# Fitting an antibody to elongation factor 1-beta

Elongation factor 1-beta is a nucleotide exchange factor in protein synthesis. The target here comes from a Candidatus Woesearchaeota archaeon, and the binding site spans several beta strands and their adjoining loops.

Target sequence: MGKAYVIITLRIMPSSPEADLAHLQHHVDELVTKFAVKPGQFETKPFAFGLKALEVTFMMEESKGSTEPLEDDIKKIHDVENVEVTRIDRALG

Starting antibody Fv: VH: QVQLQQSGAELARPGASVKLSCKATGYLSNIFIMQWVKQRPGQGMEWIGAILLQLGLTRYTQKFKGKATLTADKSSSTAFMQLRSLASEDSAVYYCARIDMPGSSIIFEYWGQGTTLTVSS VL: QAVVTQESALTTSPGETVTLTCRSSTGAITDGHYVNWVQEKPDHLFTGLIGGTSNRIPGVPARFSGSLIGDKAALTITGAQTEDEAIYFCALLHDGVTVFGGGTKLTVL

Backbone model:
């Protein structure tokens, strides 16, 4: 009967194929740290049309509520066109 | 619920141009790729190309480069396809269909109702 | 220039299991081709059934399943029904473009 956790994956679409994904990852990591119980796991995936998507997977306490504030903050980053939740799973309890 | 509404039937003369539209409603996803497909009777389906609505990035099958131009208006969630230099072989039903990428998959769940283009002398 | 080949027509009966196949001229079909199966019913009604080889689209009856069999992709209808009479297209992603098969006309008698 411990705390409830969820595993979240966000897919972050950069605004162009030329976006600096390492720099973007750094900004996103700073924002995610406020929600996550430990550092997020990042992956770069081919998306389409020469774009690469940045994905971050992290665990947060369910009691922290919605990821919408985090998504909104990520969307404000200059090189971000879009943010999408692609995974929401309850952690094994 | 996503719904794709295409513009109405078109009748055109050889050599003319036409611009077809495909409007998405219920469009809550952050990323939308709209593909366009041509179907002639007895000829099956030909993929024309796709556009990433948010950025205007396009990809075309070689056959349709120079024939089709894909554009989008992201504020109205509408994709457009212009066909130029129309000829009788351009007479077909044209569909838009959304490409969805849930997780690592690619799924063609939502299709428009089709727009019939007739090119006549 | 990939060519995707499907059976032109198949006939089955209500309650029977039928498998439609999809083959690529460029070699074996893999999960990296993201095979989609689409149903066309009269008056140009298109409905997505399967995406990404085997992922059943929400709302699609459980009798529809997708798989890879050998070098081909397959759509299996387990316990065909009369309403399944339609044309079925496979589509696969090849070199950044989608290639459709010629479609299989399924008759359910």

Antibody residues carry H: for the heavy chain or L: for the light chain, target residues have no prefix, and numbering is sequential along each chain. All structures and binding outcomes here come from computation, and none has been measured.

At the start, the antibody loops CDR-H1 and CDR-H2 gather around Phe47 and Phe49, with hydrophobic Met13 and Leu51 and polar Ser15, Glu81 and Asn82 also in contact. CDR-H3 reaches Phe47 and Arg11. Each variant is made from, and compared with, the best design so far, called the parent.

## The heavy chain around Phe49

What do H:Leu52Phe and H:Leu57Met do together? Predicted affinity falls. In the parent, both CDR-H2 leucines rest against Phe49, with H:Leu52 also meeting Phe47 and H:Leu57 meeting Leu51. The replacements are still hydrophobic, so shape may be the problem, but the variant's complex is too uncertain to reveal new contacts.

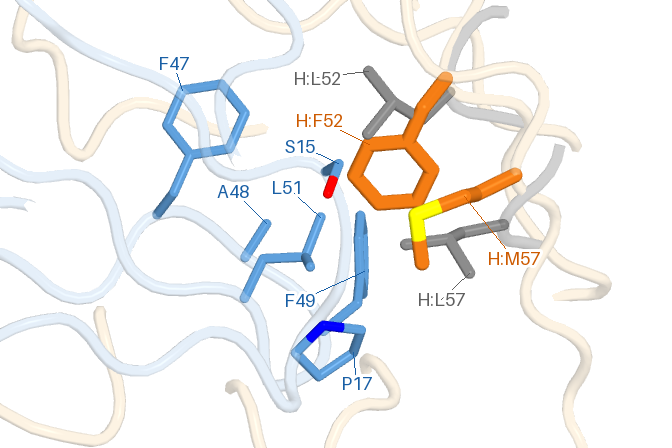
H:Leu52Phe and H:Leu57Met near Phe47, Phe49 and Leu51, with old side chains gray, new ones orange and target residues blue. The close-ups each come from a single predicted structure, whose polar contacts are dashed; a bond that most other predictions lack is treated as absent in the text.

How does H:Leu52Trp fare alone? Its predicted affinity is lower. No reliable binding arrangement emerges, but tryptophan's double ring plausibly needs more room than leucine occupies beside Phe47 and Phe49.

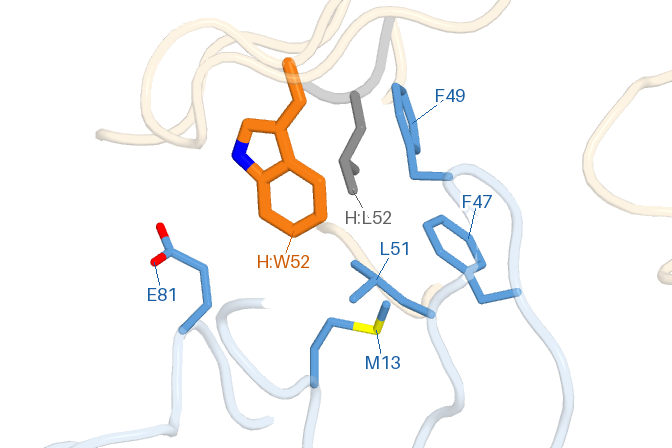
H:Leu52Trp with Met13, Phe47, Phe49 and Leu51.

And tryptophan nearby, as H:Ala50Trp? Again, predicted affinity falls. H:Ala50, at the start of CDR-H2, offers just a methyl group to Phe49. A large ring could crowd that residue, although the variant cannot be placed with confidence.

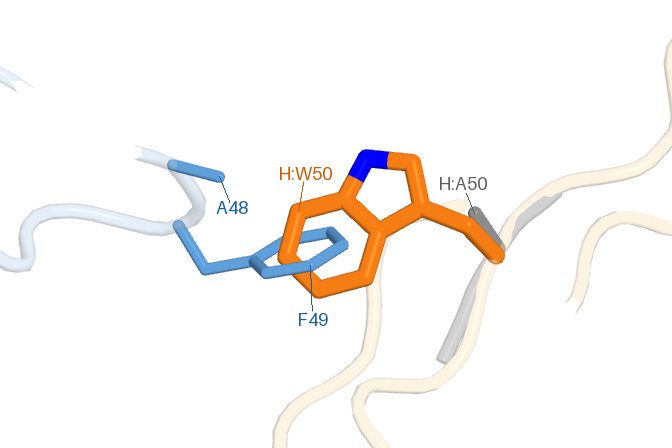
H:Ala50Trp overlaid on the parent's pose, beside Ala48 and Phe49.

What if H:Leu52Ala is paired with H:Leu57Phe? The pair has lower predicted affinity and an uncertain position on the target. Alanine probably gives up leucine's reach toward Phe47 and Phe49, while phenylalanine puts a rigid ring where leucine meets Phe49 and Leu51. Either could be responsible.

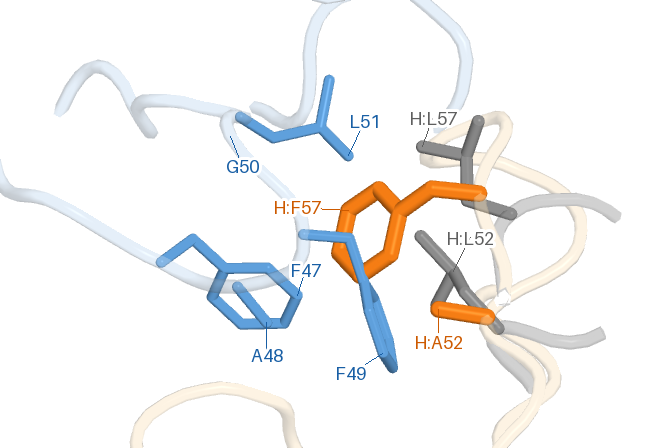
H:Leu52Ala and H:Leu57Phe overlaid on the parent's pose, near Phe47, Phe49 and Leu51.

What comes of H:Ile33Thr with H:Ala50Val? Predicted affinity falls, so the starting design remains the parent. H:Ile33 in CDR-H1 lies against Phe47 and Phe49, and threonine is shorter and more polar. Valine adds bulk where alanine already reaches Phe49. Without a dependable structure, both remain possible explanations.

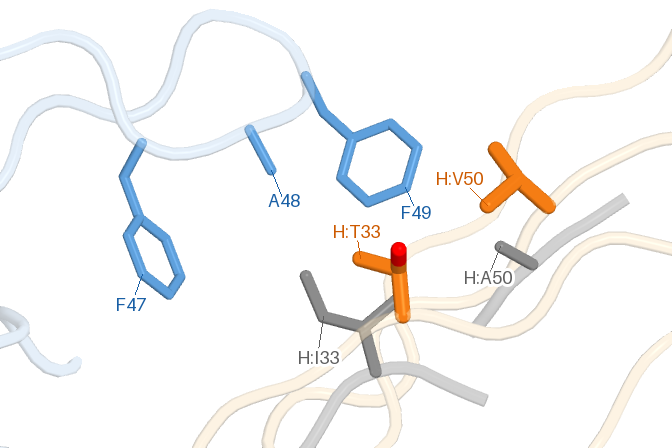
H:Ile33Thr and H:Ala50Val beside Phe47, Ala48 and Phe49.

## CDR-H3 at Phe47, and the flank of CDR-H2

What does H:Met101Phe do? Predicted affinity rises, and this variant becomes the parent. Like methionine, the new CDR-H3 residue contacts Phe47 and hydrogen bonds to Arg11 through its backbone. A rigid aromatic ring may simply be a better partner for Phe47.

The interface also shifts elsewhere. L:Asp95 gains contact with Ala48 and hydrogen bonds to the Phe49 backbone, while H:Ile31 leaves Met13, H:Ile33 leaves Phe47, and H:Gly103 loses its backbone bond to Arg11.

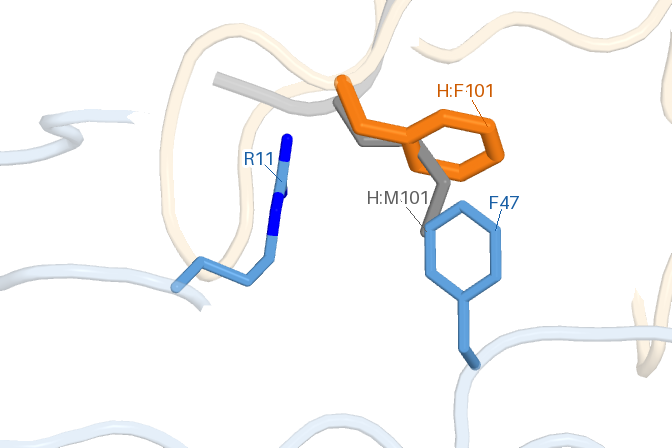
H:Met101Phe with Arg11 and Phe47.

How do H:Ala50Asp, H:Arg59Trp and H:Phe101Glu combine? Predicted affinity is far lower, and the modelled complex is unreliable. Acidic groups replace an alanine that grazes Phe49 and the ring that meets Phe47, and burying charge against aromatic faces is usually costly. Tryptophan may also disturb the contact H:Arg59 makes with Phe49.

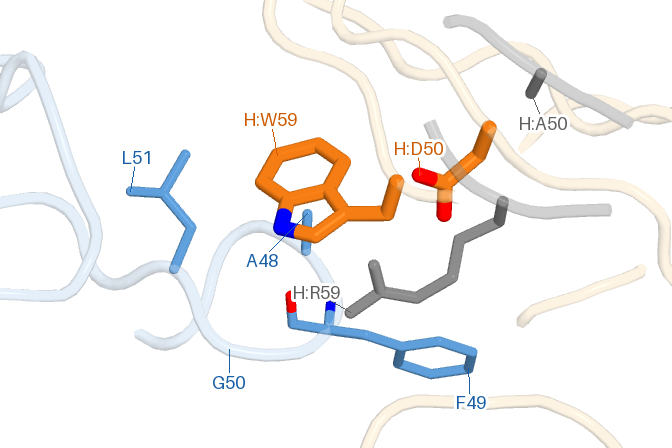
H:Ala50Asp and H:Arg59Trp near Ala48, Phe49, Gly50 and Leu51.

What about the consecutive substitutions H:Leu57Tyr, H:Thr58Val and H:Arg59Gly? Predicted affinity falls steeply. In the parent, H:Leu57 and H:Arg59 lean on Phe49, while H:Thr58 only brushes it. Tyrosine adds bulk and glycine removes a contacting side chain, but with no trustworthy structure the individual effects stay unclear.

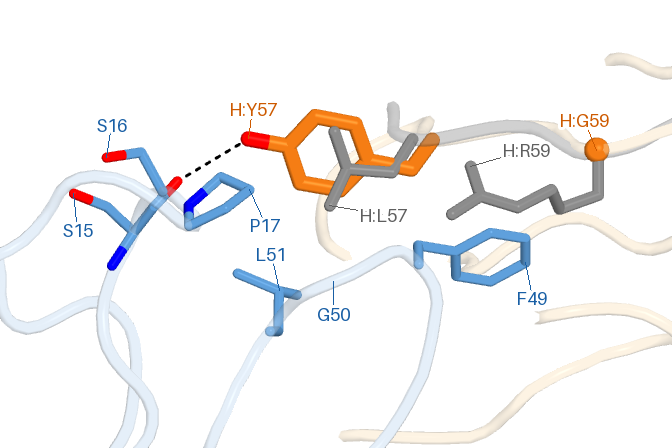
H:Leu57Tyr and H:Arg59Gly near Pro17, Phe49 and Leu51.

What happens with H:Phe101Gly alone? Predicted affinity is much lower, and the antibody has no well-defined placement. Glycine could in principle keep the backbone bond to Arg11, so the loss suggests that the side chain matters, whether by covering Phe47 or by steadying the loop.

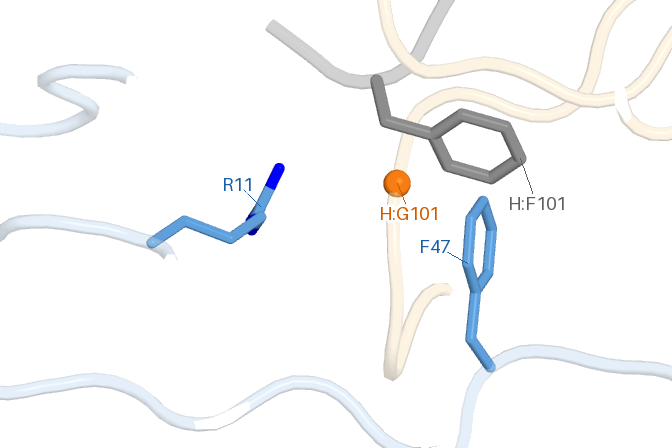
H:Phe101Gly with Arg11 and Phe47.

## Around Met13, Pro17 and the Phe49 loop

Where do H:Ile31Val, H:Leu55Phe and L:Asp95Leu lead? Predicted affinity is higher, and all three pass into the new parent. In CDR-H1, H:Val31 keeps Phe47 and Asn82 and regains Met13. In CDR-H2, H:Phe55 keeps Leu51 and Glu81 and trades Ser15 for Met13. In CDR-L3, L:Leu95 meets Pro46 instead of Ala48, retaining the backbone-to-backbone bond with Phe49 but losing aspartate's bonds to the Phe49 and Gly50 backbone.

Elsewhere, H:Ala50 settles against Phe49, H:Leu52 reaches Ala48, and H:Gln54 hydrogen bonds to Glu81. H:Ile33 leaves Phe49, H:Lys74 loses a salt bridge with Glu81, and H:Ser104 loses a hydrogen bond to Lys45. Better hydrophobic coverage may outweigh these losses, though no single substitution can take the credit.

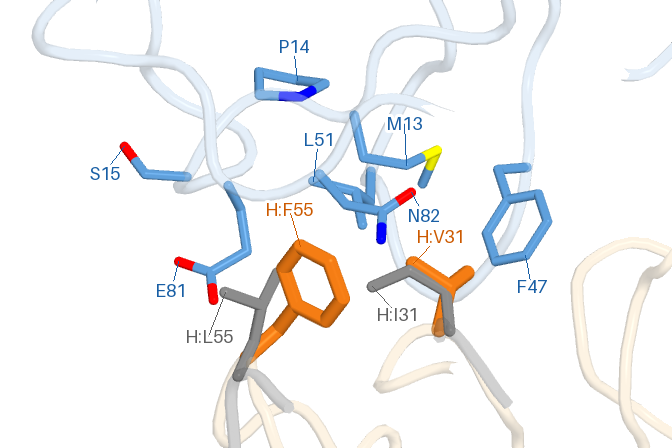
H:Ile31Val and H:Leu55Phe among Met13, Phe47, Leu51, Glu81 and Asn82.

How does this parent take H:Leu57Tyr by itself? Predicted affinity falls sharply. The leucine now sits against Pro17 and Phe49, where a longer ring with a polar tip may not fit. The variant's geometry is unresolved, but this time the loss belongs to one substitution.

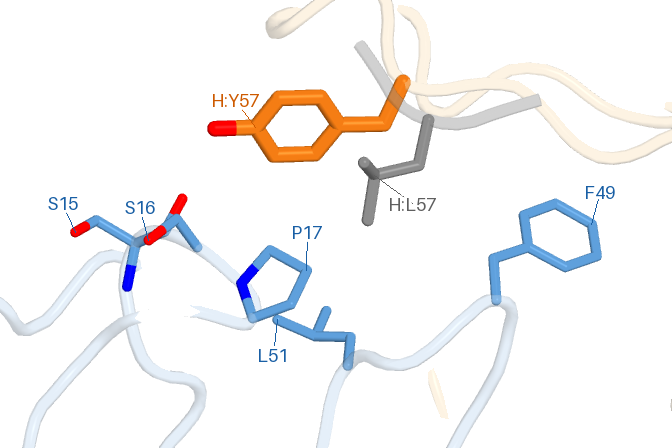
H:Leu57Tyr overlaid on the parent's pose, near Pro17, Phe49 and Leu51.

## The polar strands and the central patch

What follows from H:Ser29Gln, H:Ala50Ile and H:Gly103Asn? Predicted affinity is far lower, with no convincing model of the complex. Glutamine may overshoot the hydrogen bond from H:Ser29 in CDR-H1 to Glu84, isoleucine may crowd Phe49, and asparagine may constrain CDR-H3 where glycine skims Thr86. Their effects cannot be separated.

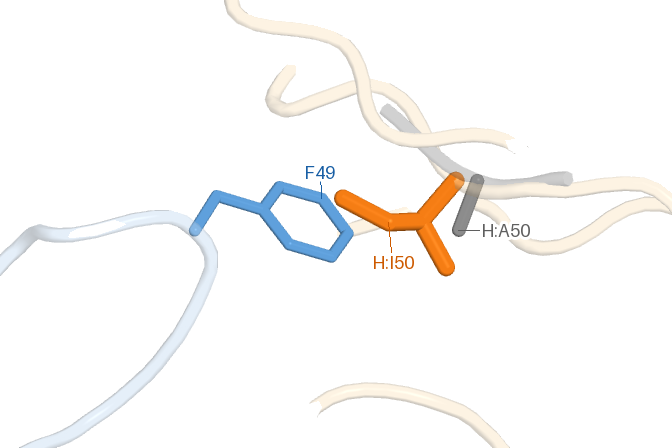
H:Ala50Ile overlaid on the parent's pose, beside Phe49.

What is the effect of H:Ser104Gln with L:His94Asn? Predicted affinity rises, and both are carried forward. In CDR-H3, serine only grazes Thr86, whereas the longer glutamine lightly touches Thr9, Lys45, Glu55, Thr86 and Arg87. A neutral amide could suit that mix of charges. Neither residue at L:94 in CDR-L3 holds a steady target contact, so the contacts do not clearly explain the gain.

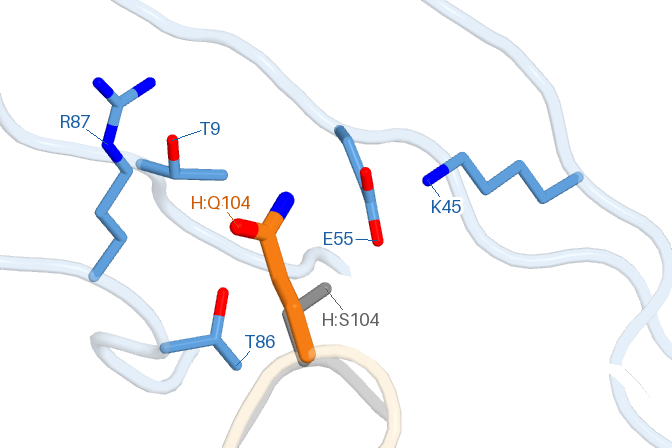
H:Ser104Gln with Thr9, Lys45, Glu55, Thr86 and Arg87.

How do H:Val31Thr, H:Leu52Gly and H:Phe101Asp fare? Predicted affinity falls a long way. The parent's side chains cover Met13, Phe47, Ala48 and Phe49 between them, and their replacements are polar, absent and charged, respectively. Lost hydrophobic packing is a likely cause, though the new contacts cannot be read reliably.

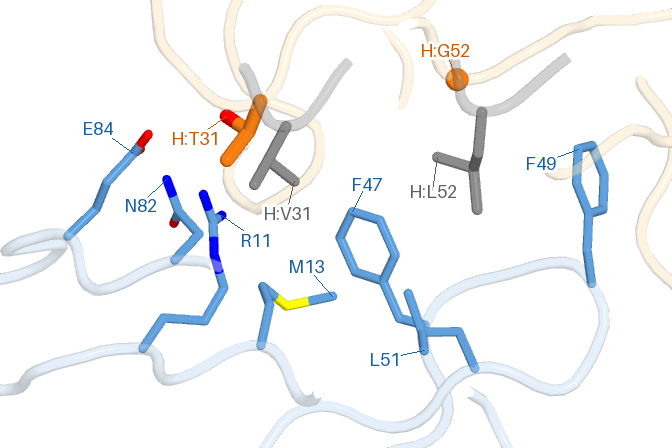
H:Val31Thr and H:Leu52Gly overlaid on the parent's pose, near Met13, Phe47, Phe49 and Asn82.

What does H:Leu57Arg bring? Its predicted affinity is much lower. Arginine keeps Pro17 and Phe49, adds Leu51 and hydrogen bonds to the Phe49 backbone. However, H:Arg59 loses its own bond to that backbone, and H:Leu52 leaves Ala48. A long, charged side chain in this hydrophobic spot may unsettle its neighbors more than its new contacts repay.

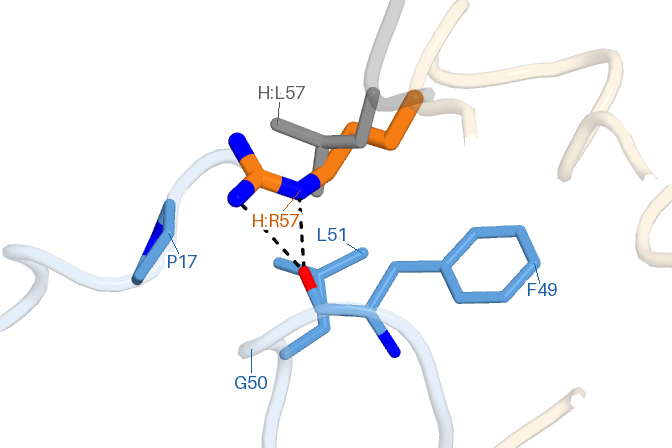
H:Leu57Arg with Pro17, Phe49, Gly50 and Leu51.

## The whole interface

The best design overall carries H:Ile31Val, H:Leu55Phe, H:Met101Phe, H:Ser104Gln, L:His94Asn and L:Asp95Leu. Its predicted affinity is far higher than the starting design's, and its interface is modelled with confidence.

Final sequence: VH: QVQLQQSGAELARPGASVKLSCKATGYLSNVFIMQWVKQRPGQGMEWIGAILLQFGLTRYTQKFKGKATLTADKSSSTAFMQLRSLASEDSAVYYCARIDFPGQSIIFEYWGQGTTLTVSS VL: QAVVTQESALTTSPGETVTLTCRSSTGAITDGHYVNWVQEKPDHLFTGLIGGTSNRIPGVPARFSGSLIGDKAALTITGAQTEDEAIYFCALLNLGVTVFGGGTKLTVL

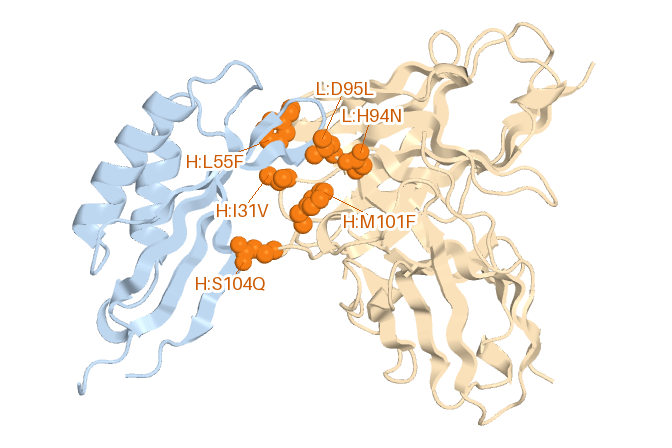
The final complex, with the target pale blue, the antibody pale orange and side chains that differ from the start as orange spheres.

The predictions favor closely fitted hydrophobic side chains around Phe47 and Phe49. Phenylalanine at H:101 is the one gain traced to a single substitution. Around Phe49, they favor a small alanine at H:50 and medium-sized leucines at H:52 and H:57, with H:Arg59 retained to bond to the target backbone.

With support only as a group, H:Val31 and H:Phe55 cover Met13 while L:Leu95 meets Pro46. H:Gln104 and L:Asn94 are likewise favored only as a pair. Neutral polar residues serve the rim, where H:Ser29, H:Asn30 and H:Gln54 hydrogen bond to Glu84, Asn82 and Glu81, respectively.

The clearest predicted penalties come from tryptophan at H:50 or H:52, tyrosine or arginine at H:57, and glycine at H:101. The combined variants also suggest avoiding anything larger than alanine at H:50, anything much smaller than leucine at H:52, and acidic side chains facing Phe47 or Phe49.